# Fitting a minibinder to a greasy patch with charged edges

How can a small helical protein cover a hydrophobic patch while satisfying the charges around it? The target, a cytosolic protein, presents valine and methionine side chains with arginines on one flank and acidic residues on the other. Burying nonpolar surface is favourable, but polar groups that lose their water need new partners.

Target sequence: MSLFKNIFGHSETDKMVSKVNWKPLSDLGQLNEIKDLSHEKTVVIFKHSTRCSVSRMVLKQFENEYKLENKLALYFLDLLEHRDISNEIANSFGIVHQSPQLIVIQNGVAVYNASHESIDANDLGRFF

Starting binder, 63 residues: QNFPPKEEWKAFVDLVFVEFFRLRSILRDDPNGKDAAEIRAGIDILRAMIKAFLETEAYLARQ

The predicted pose of the binder on its target:
């Protein structure tokens, strides 16, 4: 009953207003910029696959619940277009690749990651 | 092959995630409430379904 109500309440092609200022992560050189920035401001990388239903639902919920505005620097990685960047993230930060995956970086190192249904925007308040 | 249409599969995945997120939010707000044990059991069932979705999508991607 309530499950169908939630889905049908968003049945239009309406994309809800996102409070997330995503910066696209589309170039390997940006990883060095991210490491440098992470000494001044916590950086979050969200890895997303556009062909994965799990990834879509997790991203949607993250965007709906994220309330920290510009307090964190948020980067968006399209995995289908940038497998090289995903591989370099795994090697450089020592993190096993997952999709979807959220990674938090401070002082040049990954301090937290979560994947799939464990991704929760409400968990990010402790990192700024 | 009797796999449901892609749109019906997506809708089913969506339904499971919507309910998972709803229950998680309720439990976060009232972790010791009267219904907390029942809510945790519901979450466990939904997580098992999500695991099955991930395995199914991974399998299909390799075919």
């Amino acid at each position: 009953m309530s499950l169908f109500k939630n889905i049908f309440g968003h049945s239009e092609t309406d994309k809800m207003v996102s409070k997330v200022n995503w910066k696209p992560l589309s170039d390997l050189g940006q990883l060095n910029e991210i490491k440098d920035l992470s000494h001044e401001k916590t950086v979050v990388i969200f890895k997303h696959s556009t062909r994965c239903s799990v990834s879509r639902m997790v991203l949607k919920q993250f965007e709906n619940e994220y309330k920290l505005e510009n307090k964190l620097a948020l980067y968006f990685l399209d995995l289908l277009e940038h497998r090289d960047i995903s591989n370099e993230i795994a090697n450089s930060f020592g993190i096993v690749h997952q999709s979807p995956q959220l990674i938090v970086i401070q002082n040049g190192v990954a301090v937290y990651n979560a994947s799939h249904e464990s991704i929760d925007a409400n968990d990010l308040g402790r990192f700024f | 092959q009797n796999f449901p249409p892609k749109e019906e599969w997506k809708a089913f995945v969506d339904l499971v995630f919507v309910e998972f997120f709803r229950l998680r939010s309720i439990l976060r707000d009232d972790p010791n409430g009267k219904d907390a044990a029942e809510i945790r059991a519901g979450i466990d069932i939904l997580r098992a379904m999500i695991k099955a979705f991930l395995e199914t999508e991974a399998y299909l991607a390799r075919q």

The binder's first helix lies across the target's V54, M57 and V58, and its second helix meets the target's V54, H116 and E117. All structures and changes in binding here are computed, not measured. Each variant makes one or more swaps in the incumbent, the best binder so far, and is compared with it.

## F17H + R28S

Is F17H + R28S bad news for binding?

Prediction: Yes, binding suffers. On the first helix, F17 rests against the target's V54, M57, V58 and E117, whereas the more polar histidine reaches only V54 and M57. Serine gives up R28's salt bridges to the target's E65 and D120. The binder also shifts, breaking D14's salt bridge with target R56. Either swap could be responsible, and neither is kept.

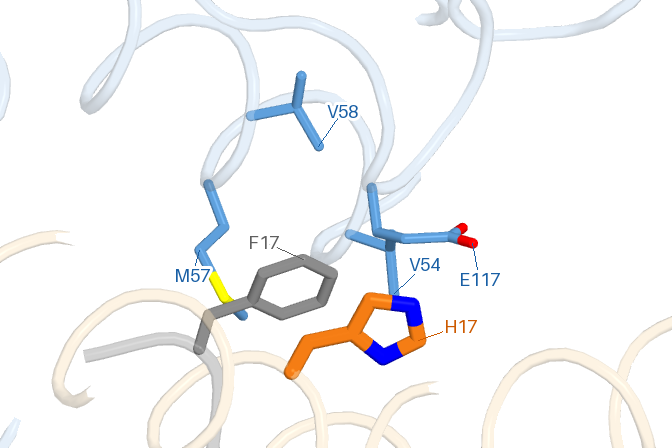
F17H with target V54, M57, V58 and E117; the old side chain is gray, the new one orange and the target's residues blue. Dashes in these pictures mark polar contacts in a single prediction; the text goes by what most predictions agree on, which may be fewer bonds.

## R28H

With R28H, is binding to the target tightened or loosened?

Prediction: Loosened, by the look of it. Histidine still meets target N122 but loses arginine's salt bridges to target E65 and D120. Shorter and mostly uncharged, it plausibly surrenders these polar links without supplying a replacement. The starting design remains the incumbent.

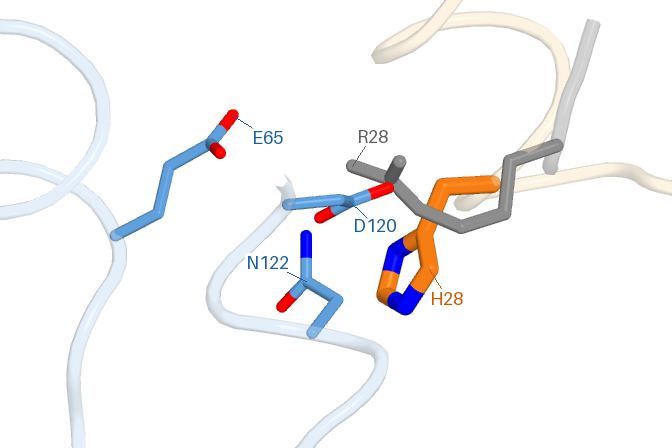
R28H with target E65, D120 and N122.

## V13Y + F17I

Does V13Y + F17I favour binding or disfavour it?

Prediction: Disfavours it. V13, on the first helix, leans on target S53, but tyrosine finds no lasting partner. A turn along, isoleucine keeps target V54 and M57 while losing V58 and E117, although the binder's F21 picks up V58. Reduced packing may be the cost, but it cannot be assigned to either swap. Both are dropped.

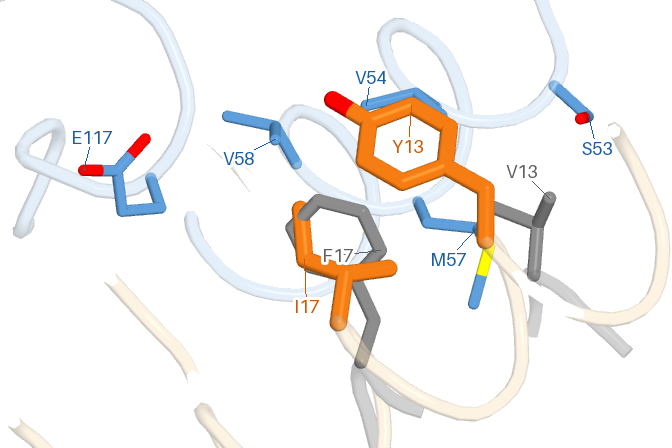
V13Y + F17I with target S53, V54, M57, V58 and E117.

## D14E

Put plainly, does D14E help or harm binding?

Prediction: Neither, really. Both acids lie against target M57 from the first helix, but the longer glutamate loses the salt bridge to target R56. That bridge seems to be worth little, as is common for ion pairs competing with water. D14 stays.

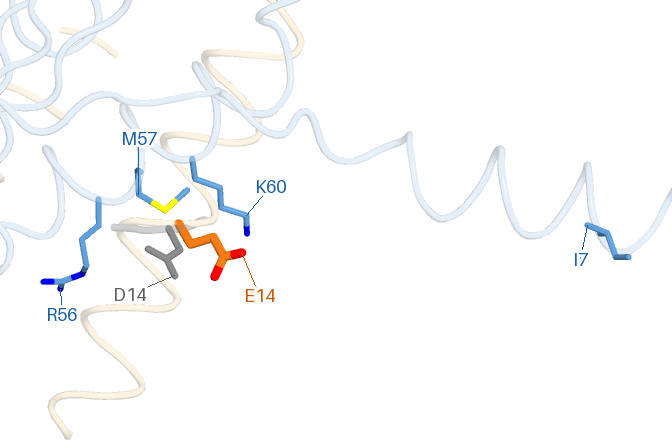
D14E with target I7, R56, M57 and K60.

## L15I + I50L

Is binding to the target worse or better with L15I + I50L?

Prediction: Far worse. Position 15, on the first helix, has no stable target contact either way, and position 50, on the second, meets target E117 either way. The contacts do not explain the drop. Moving a side-chain branch can alter helix stability or internal packing, which might matter at either position. The pair is discarded.

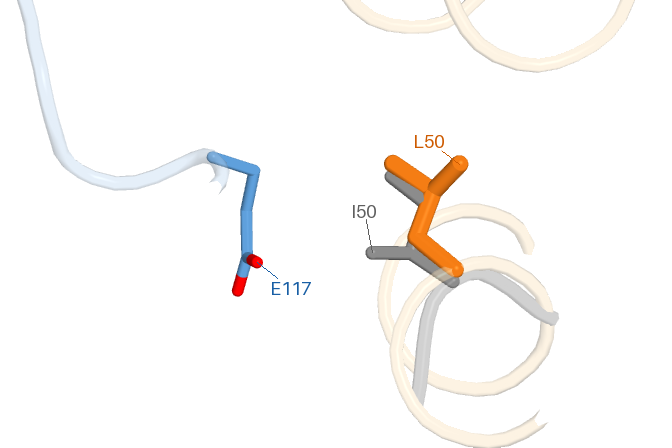
I50L with target E117.

## K10D + F17L

After K10D + F17L, does the binder hold the target more or less avidly?

Prediction: More avidly, it seems. K10, on the first helix, puts a positive charge near target R56. Aspartate turns that repulsion into a salt bridge and adds a hydrogen bond to target S53.

Leucine keeps only target M57 among F17's partners, while the binder's V13 and F21 take up target V54 and V58, respectively. Charge reversal is an appealing explanation, but repacking may contribute too. Both swaps enter the incumbent.

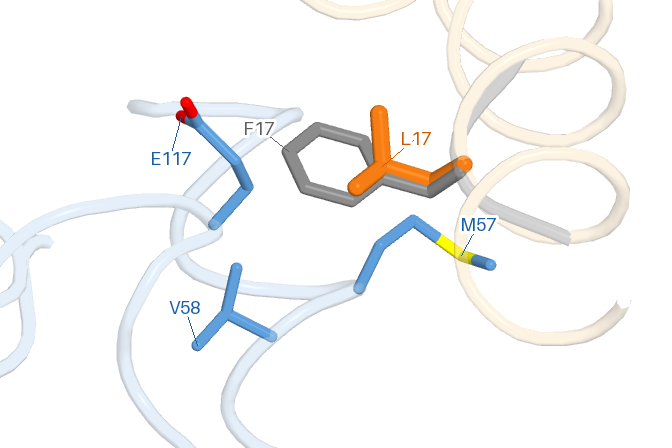
F17L with target M57, V58 and E117, the old binder overlaid on the new pose.

## D44A

Does D44A spell trouble for binding?

Prediction: No, it is neutral. Neither aspartate nor alanine at this second-helix position keeps in touch with the target, so removing the charge has no evident interaction to disturb. D44 is retained.

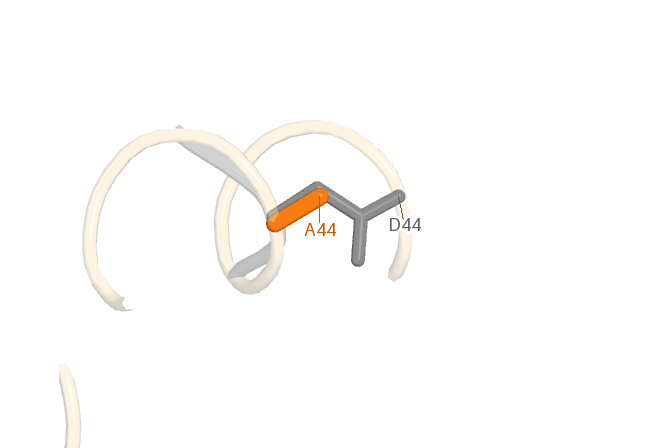
D44A, with no target residue near enough to draw.

## L54E

Does L54E tighten or loosen the binder's hold?

Prediction: Loosens it, apparently. The binder's L54, on the second helix, sits against the target's V54 and H116. Glutamate reaches the same neighbours, so the likely problem is chemical: a carboxylate beside valine sheds water with little compensation. Leucine stays.

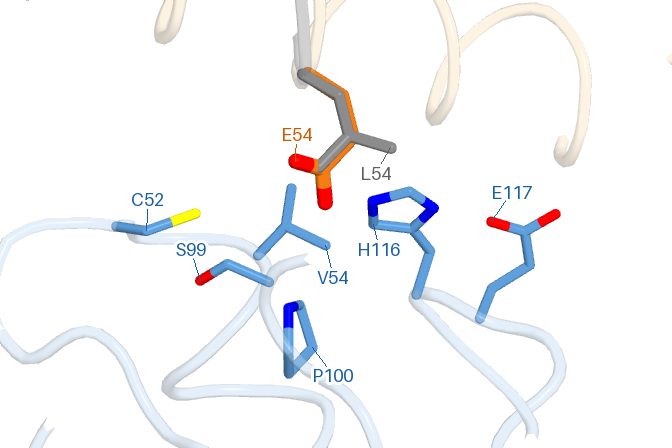
L54E with target C52, V54, S99, P100, H116 and E117.

## F53H + E55D

Is binding favoured or disfavoured by F53H + E55D?

Prediction: Favoured. On the second helix, position 53 only grazes target V54 and position 55 has no settled target partner, before or after.

The contact changes appear on the first helix. L17 gains target V54, and the hydrogen bond to target S53 passes from D10 to D14. D10 replaces V13 against that serine and loses its salt bridge to target R56. The benefit may be an indirect adjustment of fit, with neither swap separately creditable. Both are carried forward.

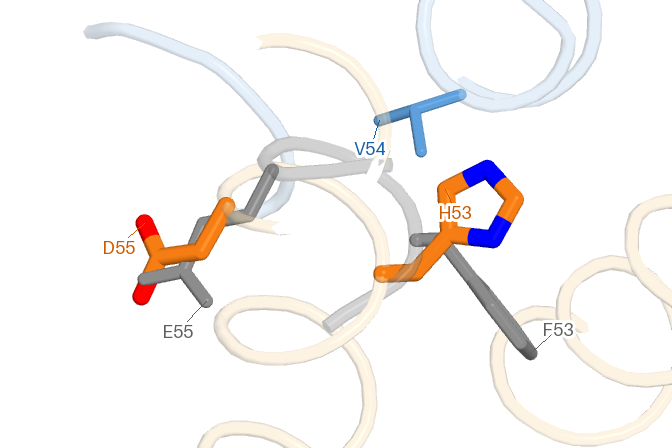
F53H + E55D with target V54.

## W9R

In plain terms, is W9R a help or a harm to binding?

Prediction: A help. Neither tryptophan nor arginine at this first-helix position engages the target steadily, but nearby K6 gains a hydrogen bond to the backbone of target R51. This suggests an indirect effect on how the start of the helix sits, though the new bond need not be the cause. R9 joins the incumbent.

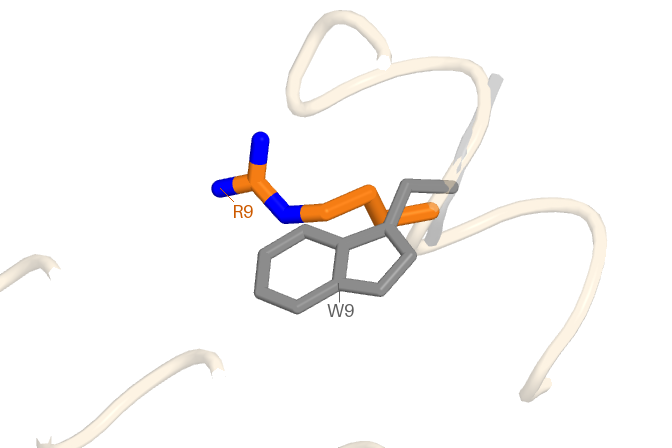
W9R, with no target residue within drawing range.

## N2P

Does binding come out worse or better with N2P?

Prediction: Neither; it is about the same. Proline restricts the backbone, but this loop position near the binder's amino terminus makes no persistent target contact with either residue. The swap is not adopted.

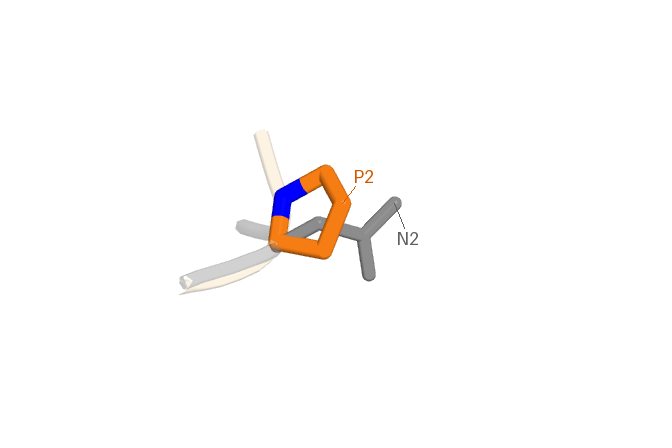
N2P, with no target residue close enough to show.

## R28E

After R28E, is the target bound more or less avidly?

Prediction: Apparently neither; binding looks unchanged. Glutamate forfeits the salt bridges to target E65 and D120 and sits near the like charges of target D120 and D123, yet it forms a hydrogen bond to target N122.

That bond, which histidine lacks in the earlier variant, may compensate, although the incumbent has also changed since then. A positive charge is evidently not essential here. R28 remains.

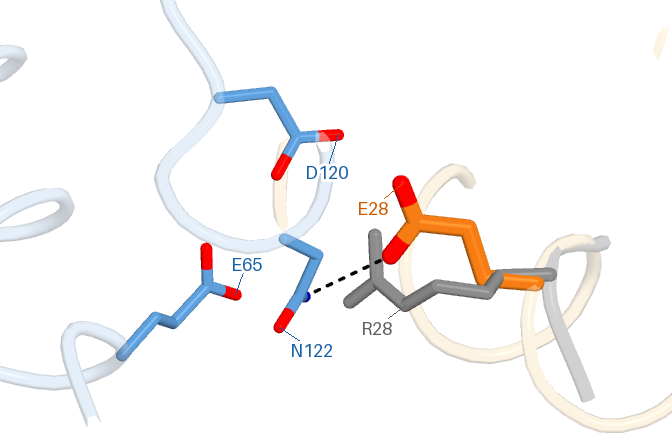
R28E with target E65, D120 and N122.

## L54I

Is L54I bad news for the binder's grip?

Prediction: No, it is neutral news. Isoleucine stays against target H116 but lets go of target V54, and K6 loses its hydrogen bond to target R51. Neither contact appears indispensable. The incumbent keeps leucine.

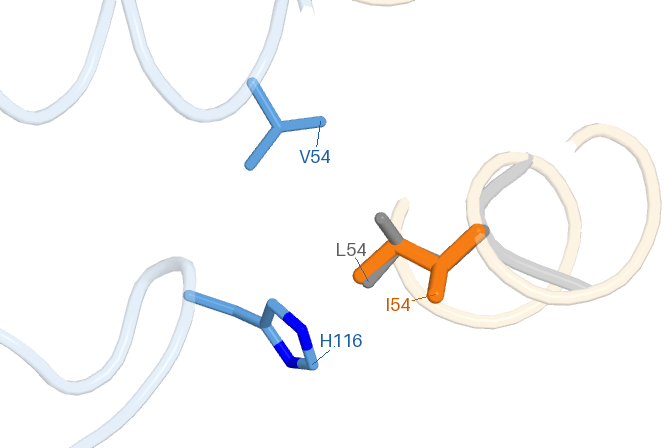
L54I with target V54 and H116, the old binder overlaid on the new pose.

## D14Y + R28T

With D14Y + R28T, is binding tighter or looser?

Prediction: Looser, by the look of it. Tyrosine preserves contact with target M57 but loses D14's hydrogen bond to target S53, which D10 takes over. Threonine merely brushes target N122, with nothing to replace R28's salt bridges, and K6's backbone bond also goes. The result resembles those with serine or histidine at 28, but tyrosine may share the blame. Neither swap is kept.

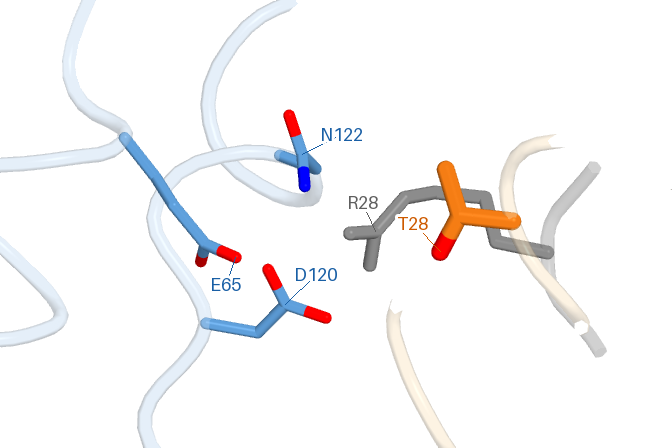
R28T with target E65, D120 and N122.

## K6Y + R24G

Does K6Y + R24G work for binding or against it?

Prediction: Strongly against it. Tyrosine maintains position 6's hydrogen bond to the backbone of target R51. Glycine, however, erases R24's network from the first helix: salt bridges to target E65 and D120, and hydrogen bonds to the backbone of target E117 and I119. Glycine also tends to destabilise helices. R24G is thus the likelier culprit, though it is not tested alone. The incumbent stands.

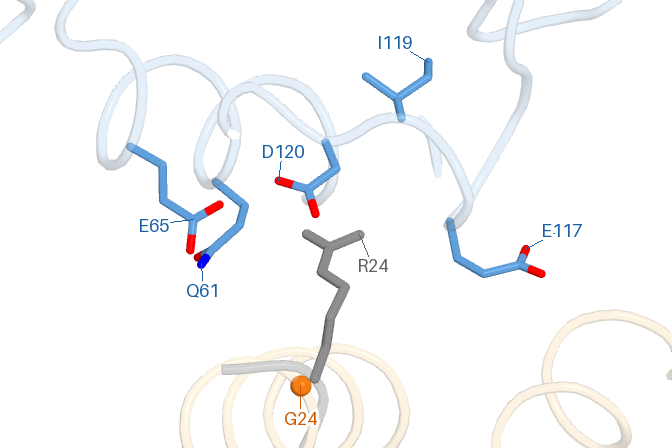
R24G with target Q61, E65, E117, I119 and D120.

## I50K + L54M

Simply put, does I50K + L54M help binding or harm it?

Prediction: Harms it. Lysine keeps position 50 against target E117, adds a salt bridge to it and reaches target V54. Methionine retains leucine's partners, target V54 and H116, while K6's backbone bond disappears. Partly burying lysine may cost more than the bridge repays, or flexible methionine may fit less well. Both swaps are set aside.

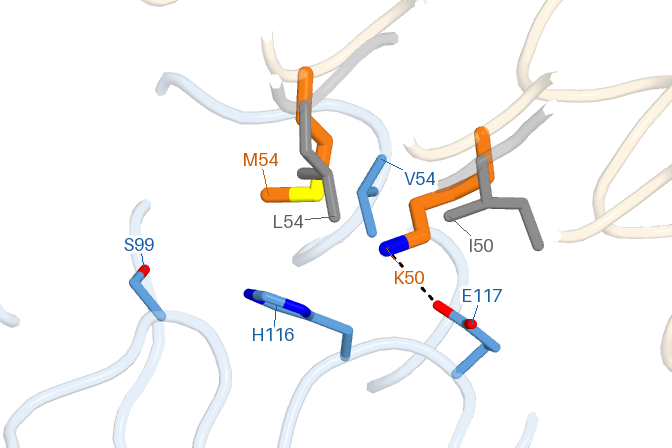
I50K + L54M with target V54, S99, H116 and E117.

## K6N + L17Y

Is binding worse or better with K6N + L17Y?

Prediction: Much worse. Asparagine loses K6's hydrogen bond to target R51. Tyrosine adds target V58 and E117 to leucine's contacts, but the binder's F21, R47 and L54 lose their links to target M57, S118 and V54, respectively.

Because L54I sheds the R51 bond without a predicted penalty, suspicion falls on tyrosine, whose bulk and hydroxyl may unsettle its neighbours. The paired swaps cannot prove this, and both are rejected.

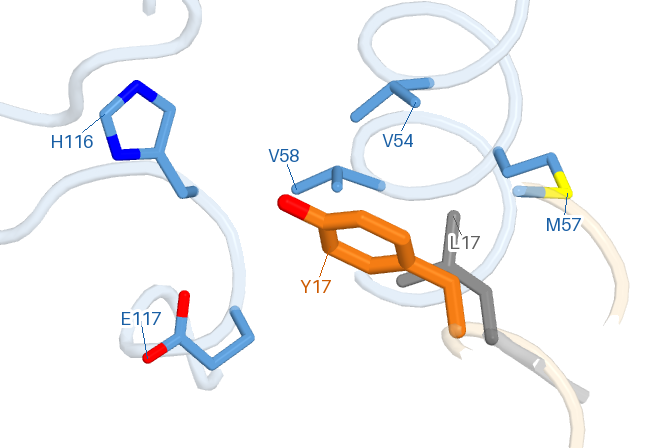
L17Y with target V54, M57, V58, H116 and E117.

## F20H

After F20H, does the binder engage the target more or less avidly?

Prediction: Apparently neither. Histidine lies against target E117 from the first helix, as phenylalanine does, although neighbouring F21 loses target M57. Either flat ring seems adequate beside this glutamate. F20 stays.

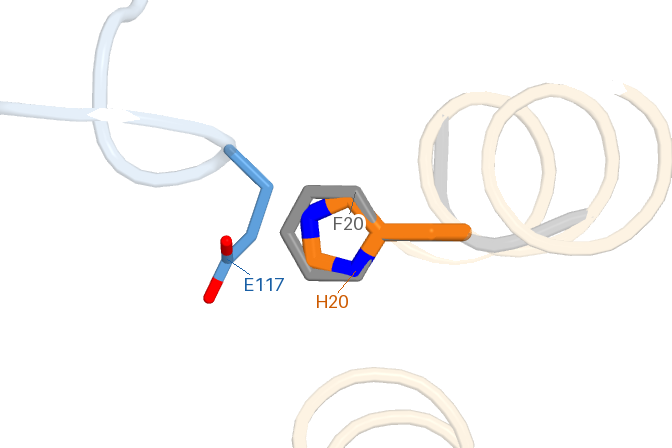
F20H with target E117.

## D14N + N32Q

Is D14N + N32Q a setback for binding?

Prediction: No, it makes little difference. Asparagine preserves D14's hydrogen bond to target S53 and its contact with target M57, suggesting that the charge is dispensable. Loop position 32 has no regular target partner in either form, and K6's backbone bond again lapses without evident cost. The incumbent is unchanged.

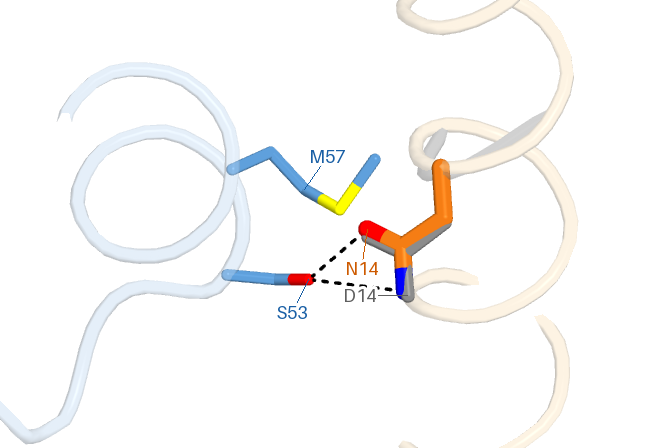
D14N with target S53 and M57.

## W9R + K10D + F17L + F53H + E55D

The best design overall carries these five swaps. It is predicted to bind far better than the start, and its interface is modelled with confidence.

Final binder: QNFPPKEERDAFVDLVLVEFFRLRSILRDDPNGKDAAEIRAGIDILRAMIKAHLDTEAYLARQ

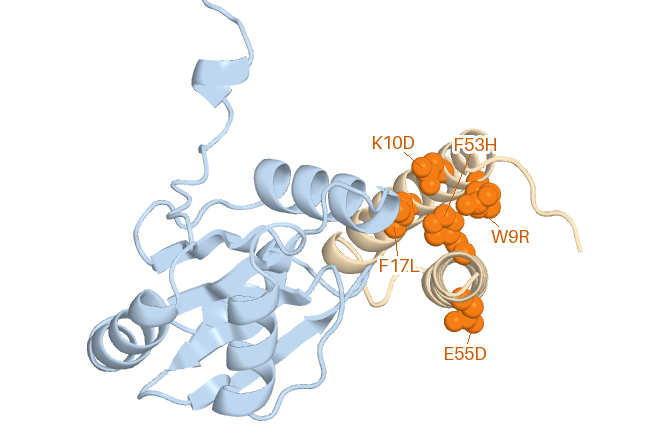
The final complex, with the target pale blue, the binder pale orange and side chains that differ from the start as orange spheres.

## What this target wants from a binder

The predictions favour a nonpolar centre, with the binder's V13, L17 and F21 covering the target's V54, M57 and V58. Variants with histidine, isoleucine or tyrosine at 17 fare worse, though always alongside another swap. On the second helix, the predictions support isoleucine at 50 and leucine or isoleucine at 54. They argue against glutamate at 54 and, less directly, leucine or lysine at 50.

At the target's acidic flank, they favour keeping the binder's R24, which reaches both carboxylates and backbone. Position 28 appears to need a side chain able to make a polar bond: arginine or glutamate serves, while variants with histidine, serine or threonine fall behind. Target E117 is met by a phenylalanine or histidine ring at 20 and by the binder's R47, which is never varied.

At the basic flank, the favoured design has aspartate in place of lysine at 10, avoiding repulsion from target R56, and aspartate or asparagine at 14 can bond to target S53. The binder's R9, H53 and D55 accompany predicted gains despite little direct contact. Above all, avoid stripping R24's network, crowding the hydrophobic centre or assuming that an extra contact must mean a better fit.